# Side-chain swaps in a nanobody against a YbaB/EbfC protein

Target, a YbaB/EbfC family nucleoid-associated protein from Amycolatopsis magusensis: MPDEHRIARTYTELGRAMRSIRISEADPSGAVRITVDAQGKLIDVVTTGLLARLPPEHVGEVVLDCVRRAQARIPGEVSALAKRIMGGDDAEHIATTLRGWFPDAPG

Starting nanobody: QVQLVESGGGLVQVGGSLRLSCVVSGSFFDFYVMGWYRQAPGKRREMVADIFGDDFTFYAGSVKGRFTISRDNAKKTSYLQMNNVKPEDTGVYYCRLSSPRSYWGQGTQVTVSS

Computed backbone of the complex, before any changes:
Amino acid sequence: MPDEHRIARTYTELGRAMRSIRISEADPSGAVRITVDAQGKLIDVVTTGLLARLPPEHVGEVVLDCVRRAQARIPGEVSALAKRIMGGDDAEHIATTLRGWFPDAPG
Amino acid sequence: QVQLVESGGGLVQVGGSLRLSCVVSGSFFDFYVMGWYRQAPGKRREMVADIFGDDFTFYAGSVKGRFTISRDNAKKTSYLQMNNVKPEDTGVYYCRLSSPRSYWGQGTQVTVSS
Repeated sequence: MPDEHRIARTYTELGRAMRSIRISEADPSGAVRITVDAQGKLIDVVTTGLLARLPPEHVGEVVLDCVRRAQARIPGEVSALAKRIMGGDDAEHIATTLRGWFPDAPG
Repeated sequence: QVQLVESGGGLVQVGGSLRLSCVVSGSFFDFYVMGWYRQAPGKRREMVADIFGDDFTFYAGSVKGRFTISRDNAKKTSYLQMNNVKPEDTGVYYCRLSSPRSYWGQGTQVTVSS
């Protein structure tokens, strides 16, 4: 039953699902929340009034920590989508490949 | 068994363009990730680009904006369009297919001359 048409739809679904991924992380104090896409691009930054309590020279570190934590979740989020679309064995090799692009992601 | 055949390598002047192709033959697999790696003289093989599904792509920082990976799933082919090439792009380019295991082509030489 597997055929080229089913596989082509699977590739299209995977691409669409990955484009829709949004992963958000916030710093522990609630001063900053960031959102990345599945390529790890920073697409949103939201701040609160609590940002004023941070030394200005530390703001960059806070944002980078949020970005790193969000990026580390990408292989797992993609794996969950891939399992829904194509099944467990294929999902695992996709996650493994993504960890090469996001080396800080947990295994 | 599965074979990956690269083509399109050669000599290209700095600032020029080259298009690499990789055709998968042998047997049919569900191929969800296709990619390109390269190895420069004296260096380890490095990731250049991967494409997930039809068009979801990743690029090494050194090639972003200059290289484009694409694929034609009906032809089981991936392409690497290399624009505005630099001397640092010189190396052997390998096609990779990620299925439950990795398959590699034999490589195609790209040499960027001034």

The site is mostly helical, spanning target residues from E4 to R19 and M86 to W101, with loop residues A38, Q39 and F102 alongside. The binder meets it mainly through its CDR1 and CDR2 loops. Numbering is sequential along each chain, not by an antibody scheme.

All structures and effects on binding here are computed: presumably reasonable guesses, but not measurements. Each variant makes swaps in the best design so far and is compared with it.

## 1. D54H

Binder D54, in CDR2, lies against target Y11 and hydrogen-bonds to T12. What happens with histidine there?

Result: The swap is predicted to be damaging. The binder shifts, H54 finds no steady partner, and binder F31 loses its backbone hydrogen bond to target Y11. New contacts elsewhere apparently do not compensate.

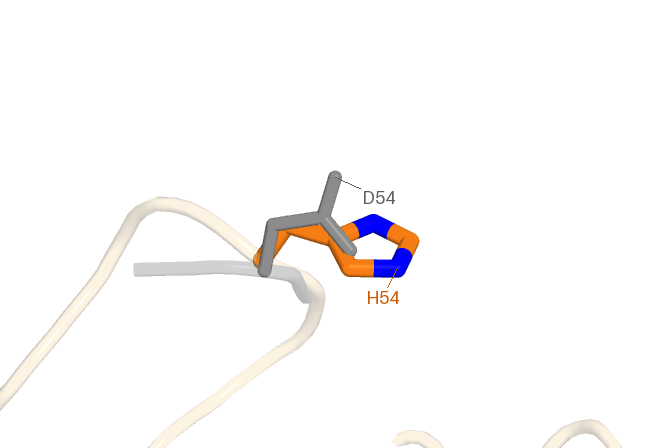
D54H, with the old binder laid onto the new pose; old side chains are gray, new ones orange and target residues, where drawn, blue. In every panel, a dashed line is a polar contact in that particular model; the description keeps to bonds found in a majority of the models.

## 2. D30G/F52V/S99I

Binder D30 (CDR1) touches target I7 and sits near the like-charged D90. Binder F52 (CDR2) presses on target M18, I94, T97 and L98, while S99 (CDR3) grazes H93. How do two smaller residues and a larger one fare?

Result: The set is predicted to be severely damaging. No reliable pose emerges, and no swap can be singled out.

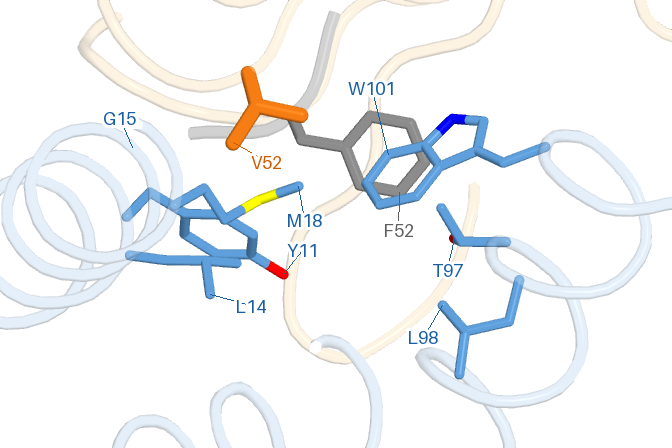
F52V beside target Y11, L14, M18, T97 and L98.

## 3. G53L/R96H

Binder G53 (CDR2) only brushes target Y11 and L14, and binder R96 (CDR3) brushes T97. Do such marginal positions matter?

Result: These swaps are predicted to be highly damaging, leaving the binder's placement uncertain. The CDR2 turn may need glycine's flexibility, though R96H could equally be responsible.

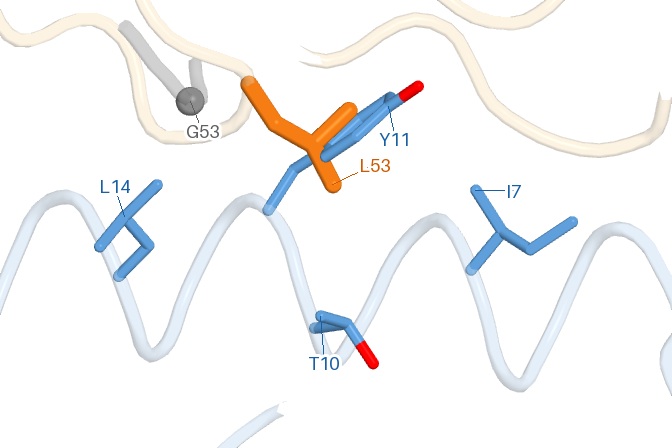
G53L, laid onto the earlier pose, near target I7, T10, Y11 and L14.

## 4. F58L

Binder F58, in CDR2, nestles among target Q39, L98, W101 and F102. Can leucine stand in for the ring?

Result: This swap alone is predicted to be severely damaging, and the complex has no convincing arrangement. Leucine is hydrophobic too, so the pocket probably depends on phenylalanine's size and flat face.

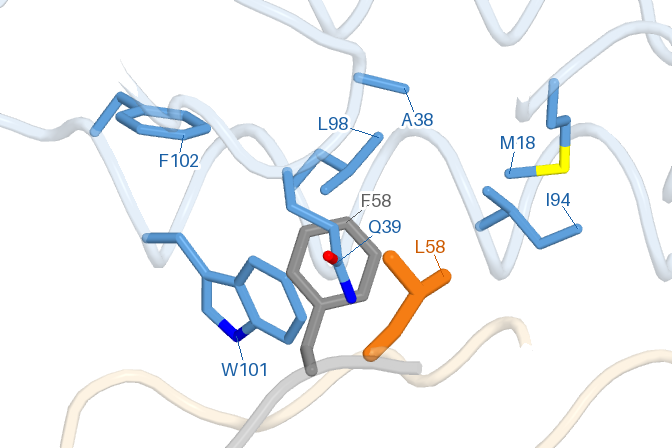
F58L among target Q39, L98, W101 and F102.

## 5. F28I/F58G

Binder F28 (CDR1) rests on target E4 and I7, and F58 fills the pocket by target W101. What follows from replacing both rings?

Result: The pair is predicted to be very damaging, with no dependable pose. Given variant 4, emptying the pocket could suffice, so little is learned about F28I.

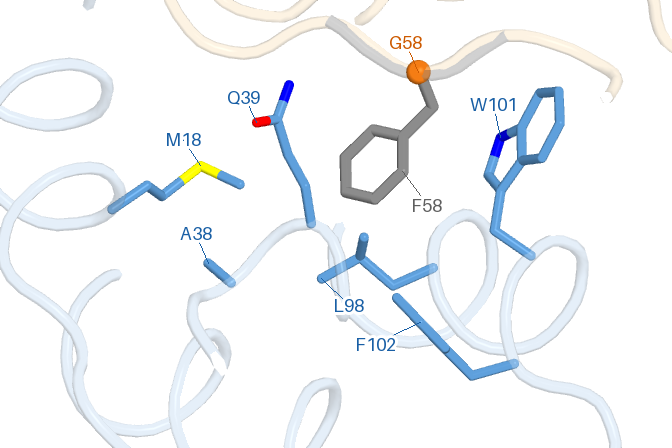
F58G, laid onto the earlier pose, with target Q39, L98, W101 and F102.

## 6. F52Y/F56A

Binder F52 faces a largely hydrophobic patch around target I94. Binder F56, also in CDR2, covers target M18, R19, A38 and Q39. What if one gains a hydroxyl and the other loses its ring?

Result: This too is predicted to be severely damaging, and the binder cannot be placed with confidence. A buried hydroxyl, an uncovered M18 or both might explain it.

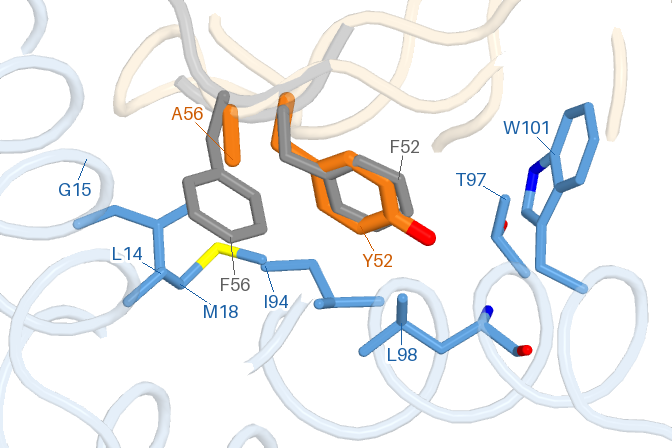
F52Y/F56A, laid onto the earlier pose, near target M18, I94, T97 and L98.

## 7. D30L

Binder D30 touches target I7, with its negative charge close to target D90. How does a hydrophobic residue of similar size compare?

Result: Leucine is predicted to be advantageous, and this variant becomes the best design so far. L30 lies against target Y11. It probably helps by removing charge repulsion and offering the ring a nonpolar neighbor.

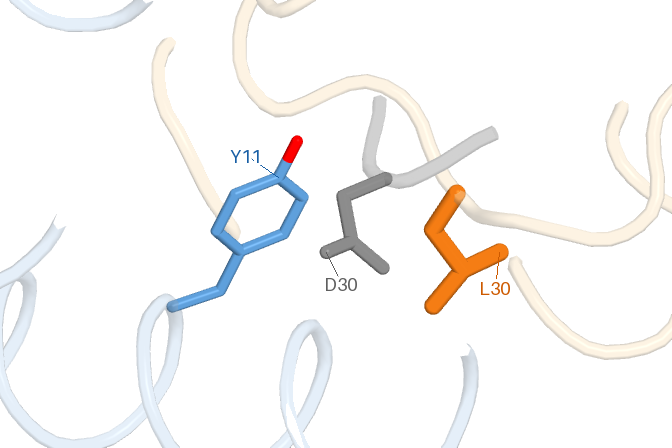
D30L beside target Y11, with the old binder laid onto the new pose.

## 8. D55E/T57S

In CDR2, binder D55 forms a salt bridge with target R19, and binder T57 makes a backbone hydrogen bond to Q39. What do close chemical relatives do?

Result: They are predicted to be tolerated, with no clear change, and are not kept. Both interactions survive, as makes sense: glutamate retains the charge, and a backbone bond needs no particular side chain.

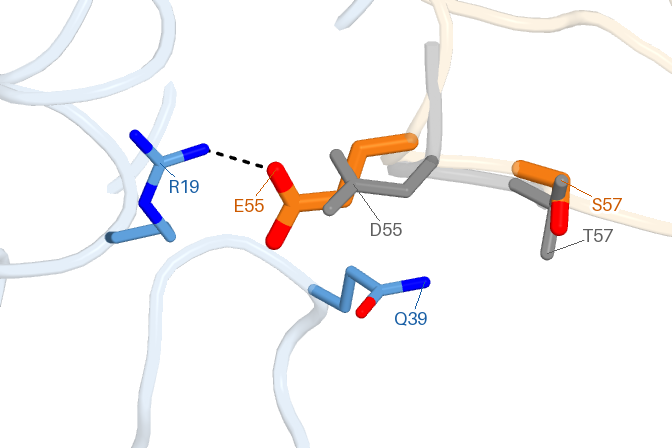
D55E/T57S with target R19 and Q39.

## 9. F52V/F56I

Binder F52 now contacts target I94, T97 and L98, while F56 still covers M18, R19, A38 and Q39. How do branched aliphatic residues compare with these rings?

Result: The pair is predicted to be advantageous and joins D30L in the best design so far. V52 meets target L14 and M18, and I56 keeps M18, R19 and Q39. Compact hydrophobic groups may fit this helix better, though the credit cannot be divided. F52V also appeared in variant 2, so its value may depend on its companions.

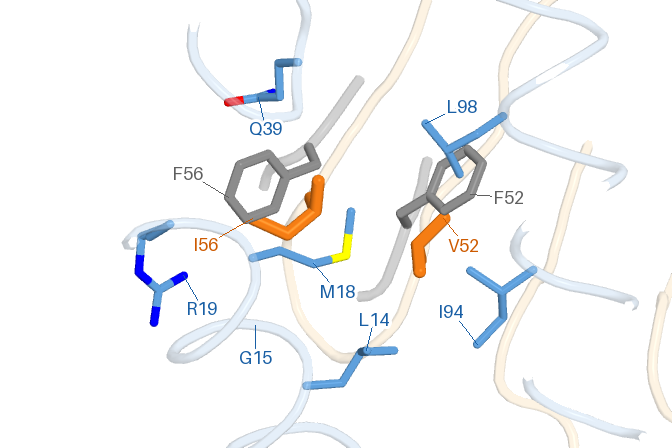
F52V/F56I amid target L14, M18, R19, Q39 and I94.

## 10. I56T/S98T

Binder I56 sits on target M18, R19 and Q39, while binder S98 (CDR3) lightly touches H93 and T97. What does threonine do at both?

Result: The swaps are predicted to be strongly damaging, and no trustworthy pose remains. A small polar residue may cover M18 poorly, but S98T could contribute.

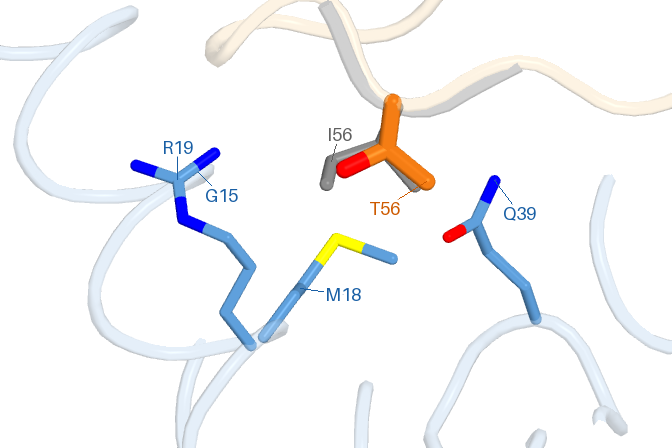
I56T, laid onto the earlier pose, with target G15, M18, R19 and Q39.

## 11. Y32L

Binder Y32, in CDR1, spans target T10, Y11, M86, D90 and I94. What changes when leucine takes over?

Result: Little changes overall; the swap is predicted to be tolerated and is not kept. L32 gives up target T10 but holds the others and makes a backbone hydrogen bond to Y11. The aromatic ring seems dispensable.

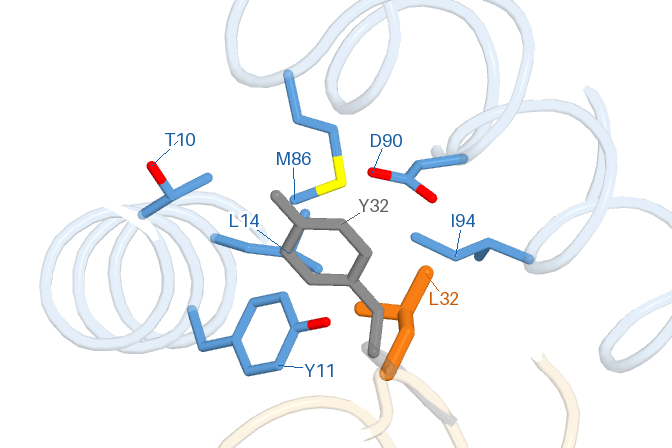
Y32L among target T10, Y11, M86, D90 and I94.

## 12. L30V/F31V/Y32F

In the current pose, binder L30 touches target I7, F31 skims Y11, and Y32 reaches from T10 to I94. How does this CDR1 reshuffle fare?

Result: It is predicted to be tolerated, without clear gain, and is set aside. V30 contacts target E4, I7, A8 and Y11, V31 stays peripheral, and F32 leaves M86 and D90 for L14, G15 and M18. This loop appears to accept several hydrophobic arrangements.

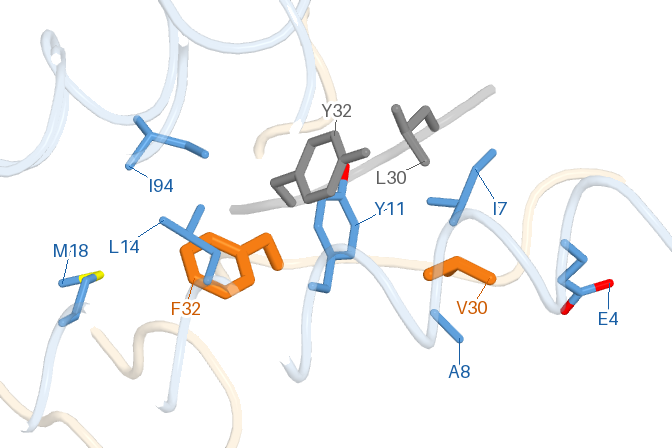
L30V/Y32F near target I7, A8, Y11, L14, M18 and I94.

## 13. I56L

Binder I56 lies across target M18, R19 and Q39. Does it matter where the side chain branches?

Result: The swap is predicted to be damaging. L56 retains target M18 and Q39 but loses R19. Since the two residues are isomers, shape is the likely cause.

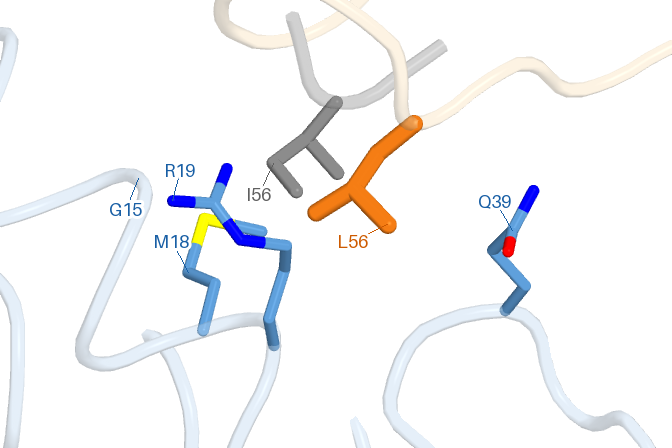
I56L with target G15, M18, R19 and Q39.

## 14. F31H/P100L

Binder F31 has only a glancing contact with target Y11, and binder P100 (CDR3) hydrogen-bonds through its backbone to H93. What do histidine and leucine bring?

Result: The combination is predicted to be severely damaging, with no settled binding mode. Losing proline might loosen CDR3, but the contacts do not identify a cause.

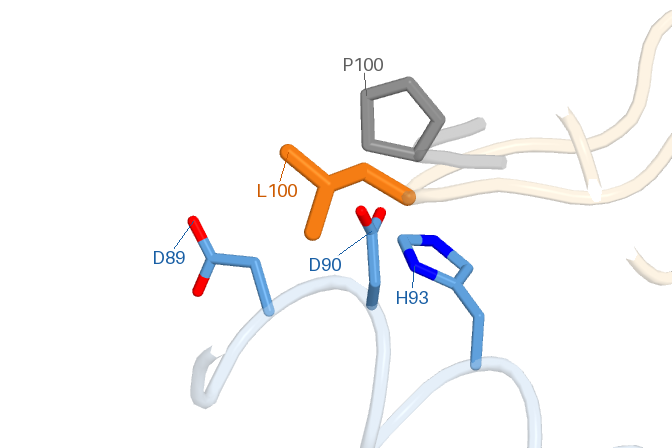
P100L, laid onto the earlier pose, near target D89, D90 and H93.

## 15. F28I/Y32L/D54H

Binder F28 now touches target P2, Y32 spans the patch from Y11 to I94, and D54 leans on Y11. Each swap has appeared before; how do they behave together?

Result: The trio is predicted to be advantageous and is carried forward. I28 barely reaches target E4, while L32 repeats its contacts from variant 11. H54 lies on target A8, Y11 and T12, hydrogen-bonding to T12 and the backbone of A8.

Those bonds are a plausible source of the gain, though no variant isolates them here. Histidine found no partner in variant 1, so the surrounding swaps may be what position it.

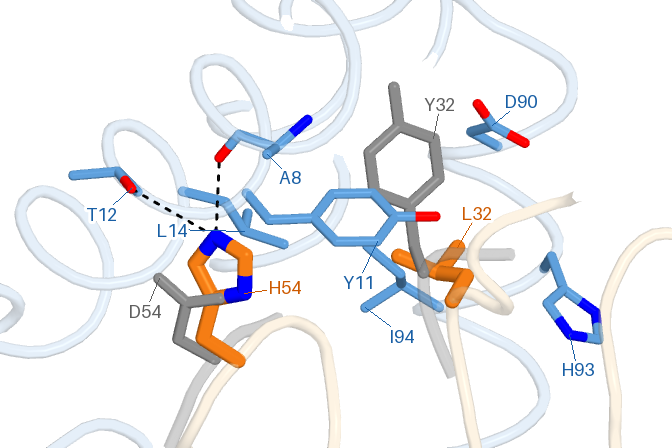
Y32L/D54H with target A8, Y11, T12, D90 and I94.

## 16. D50V/F58I

Binder D50 (CDR2) touches and hydrogen-bonds to target W101, which also borders binder F58. What if both become aliphatic?

Result: The change is predicted to be highly damaging, and no credible pose is found. Valine cannot make aspartate's hydrogen bond, and isoleucine probably shares leucine's shortcoming at 58.

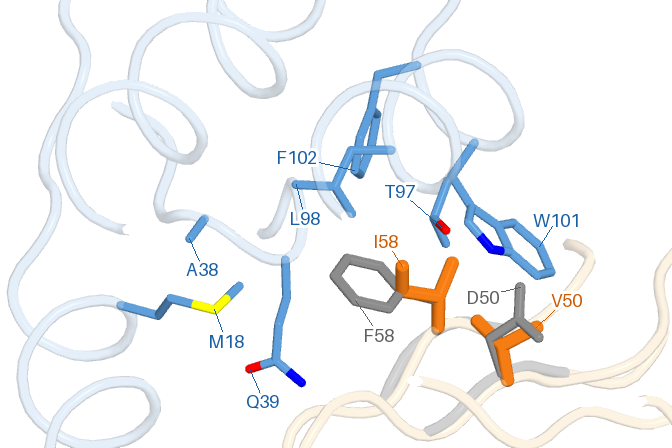
D50V/F58I, laid onto the earlier pose, by target Q39, L98, W101 and F102.

## 17. L32M/G53Q/Y59M

Binder L32 bonds to target Y11 through its backbone and contacts M86, D90 and I94. In CDR2, binder G53 grazes target Y11 and Y59 grazes W101. How do long, flexible replacements fare?

Result: They are predicted to be damaging. Q53 gains a hydrogen bond to target R19, and M59 remains peripheral. However, M32 loses the backbone bond, M86 and D90, while binder H54 loses A8 and Y11. Those losses likely outweigh the new bond.

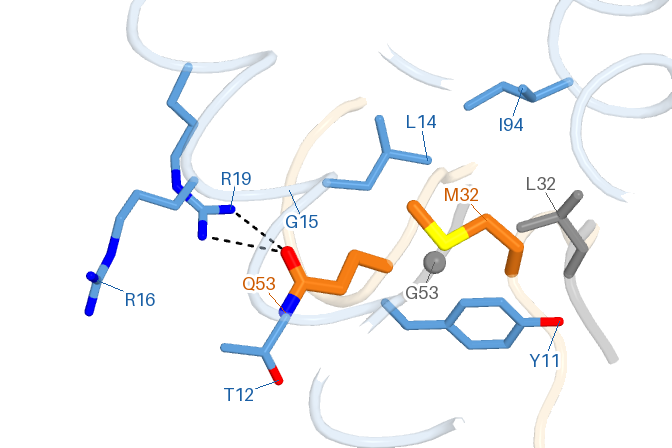
L32M/G53Q near target Y11, L14, R19 and I94.

## 18. G53L/F58Y/S98K

Binder G53 sits just off target Y11, F58 occupies the W101 pocket, and S98 brushes H93. What does enlarging all three do?

Result: It is predicted to be severely damaging, despite new contacts. L53 meets target Y11 and L14, Y58 stays in the pocket and bonds to A38's backbone, and K98 bonds to T97. Meanwhile binder L32 loses its bond to target Y11, and H54 loses A8. As in variant 17, a side chain at 53 may displace its neighbors, though that swap is never tested alone.

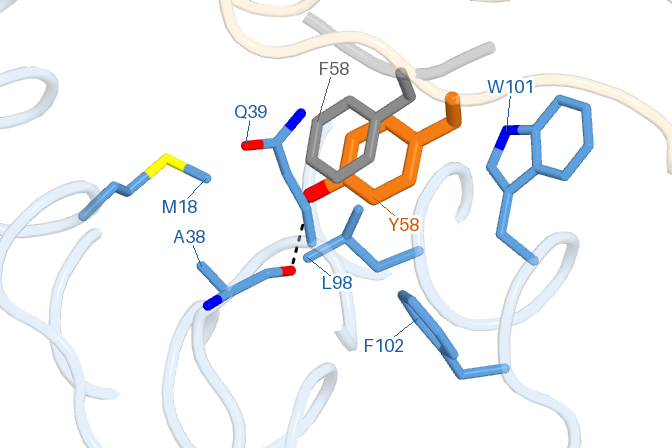
F58Y with target A38, Q39, L98, W101 and F102.

## 19. L30G/F58G

Binder L30 now contacts target I7 and makes a backbone hydrogen bond to Y11, while F58 remains against Q39, L98, W101 and F102. What happens without either side chain?

Result: The double swap is predicted to be very damaging, leaving the pose unresolved. Stripping hydrophobic contact from both ends of the site is the likely reason.

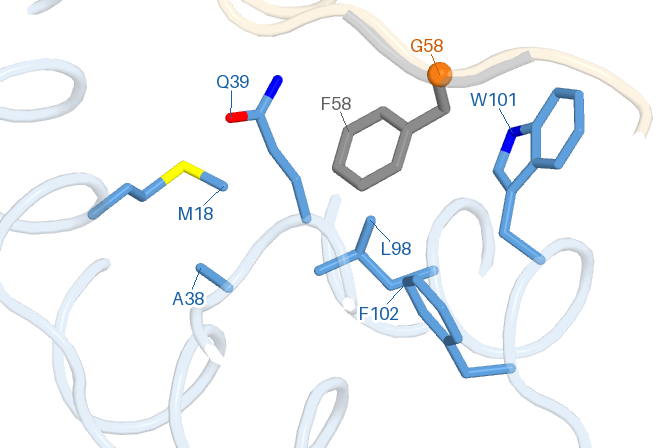
F58G, laid onto the earlier pose, among target Q39, L98, W101 and F102.

## What this target wants from a binder

The best design overall is variant 15, carrying F28I/D30L/Y32L/F52V/D54H/F56I. It is predicted to be far better than the start, with a confidently modelled interface.

Final sequence: QVQLVESGGGLVQVGGSLRLSCVVSGSIFLFLVMGWYRQAPGKRREMVADIVGHDITFYAGSVKGRFTISRDNAKKTSYLQMNNVKPEDTGVYYCRLSSPRSYWGQGTQVTVSS

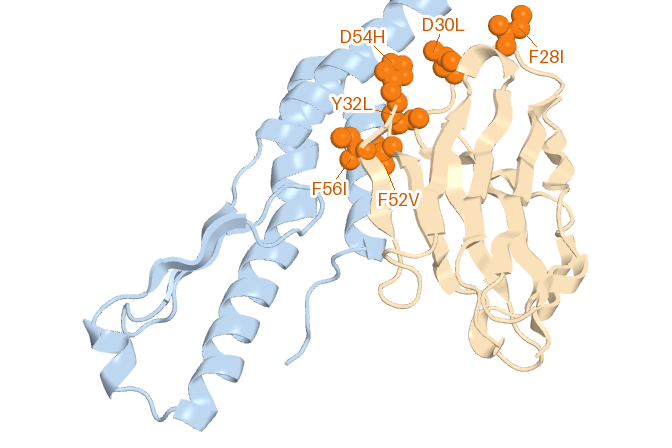
The final complex, with the target pale blue, the binder pale orange and side chains that differ from the start as orange spheres.

The predictions favor keeping phenylalanine at binder 58, against target Q39, L98, W101 and F102. Binder D50 and framework residue M47 also hold target W101. Nearby, an acidic residue at binder 55 pairs with target R19, and the backbone at 57 bonds to Q39.

Along the helices, they favor hydrophobic residues at binder 30 and 32, around target I7, Y11 and I94, and compact ones in the V52/I56 pair, facing target I94 and M18. Histidine at binder 54 suits target A8 and T12, but is favored only alongside the other swaps.

The predictions argue against an acid at binder 30 near target D90, leucine or small residues at 56, and aliphatic residues or glycine at 58. Less certainly, they discourage replacing binder G53. Above all, they warn against gaining new contacts at the cost of the hold on target A8 and Y11.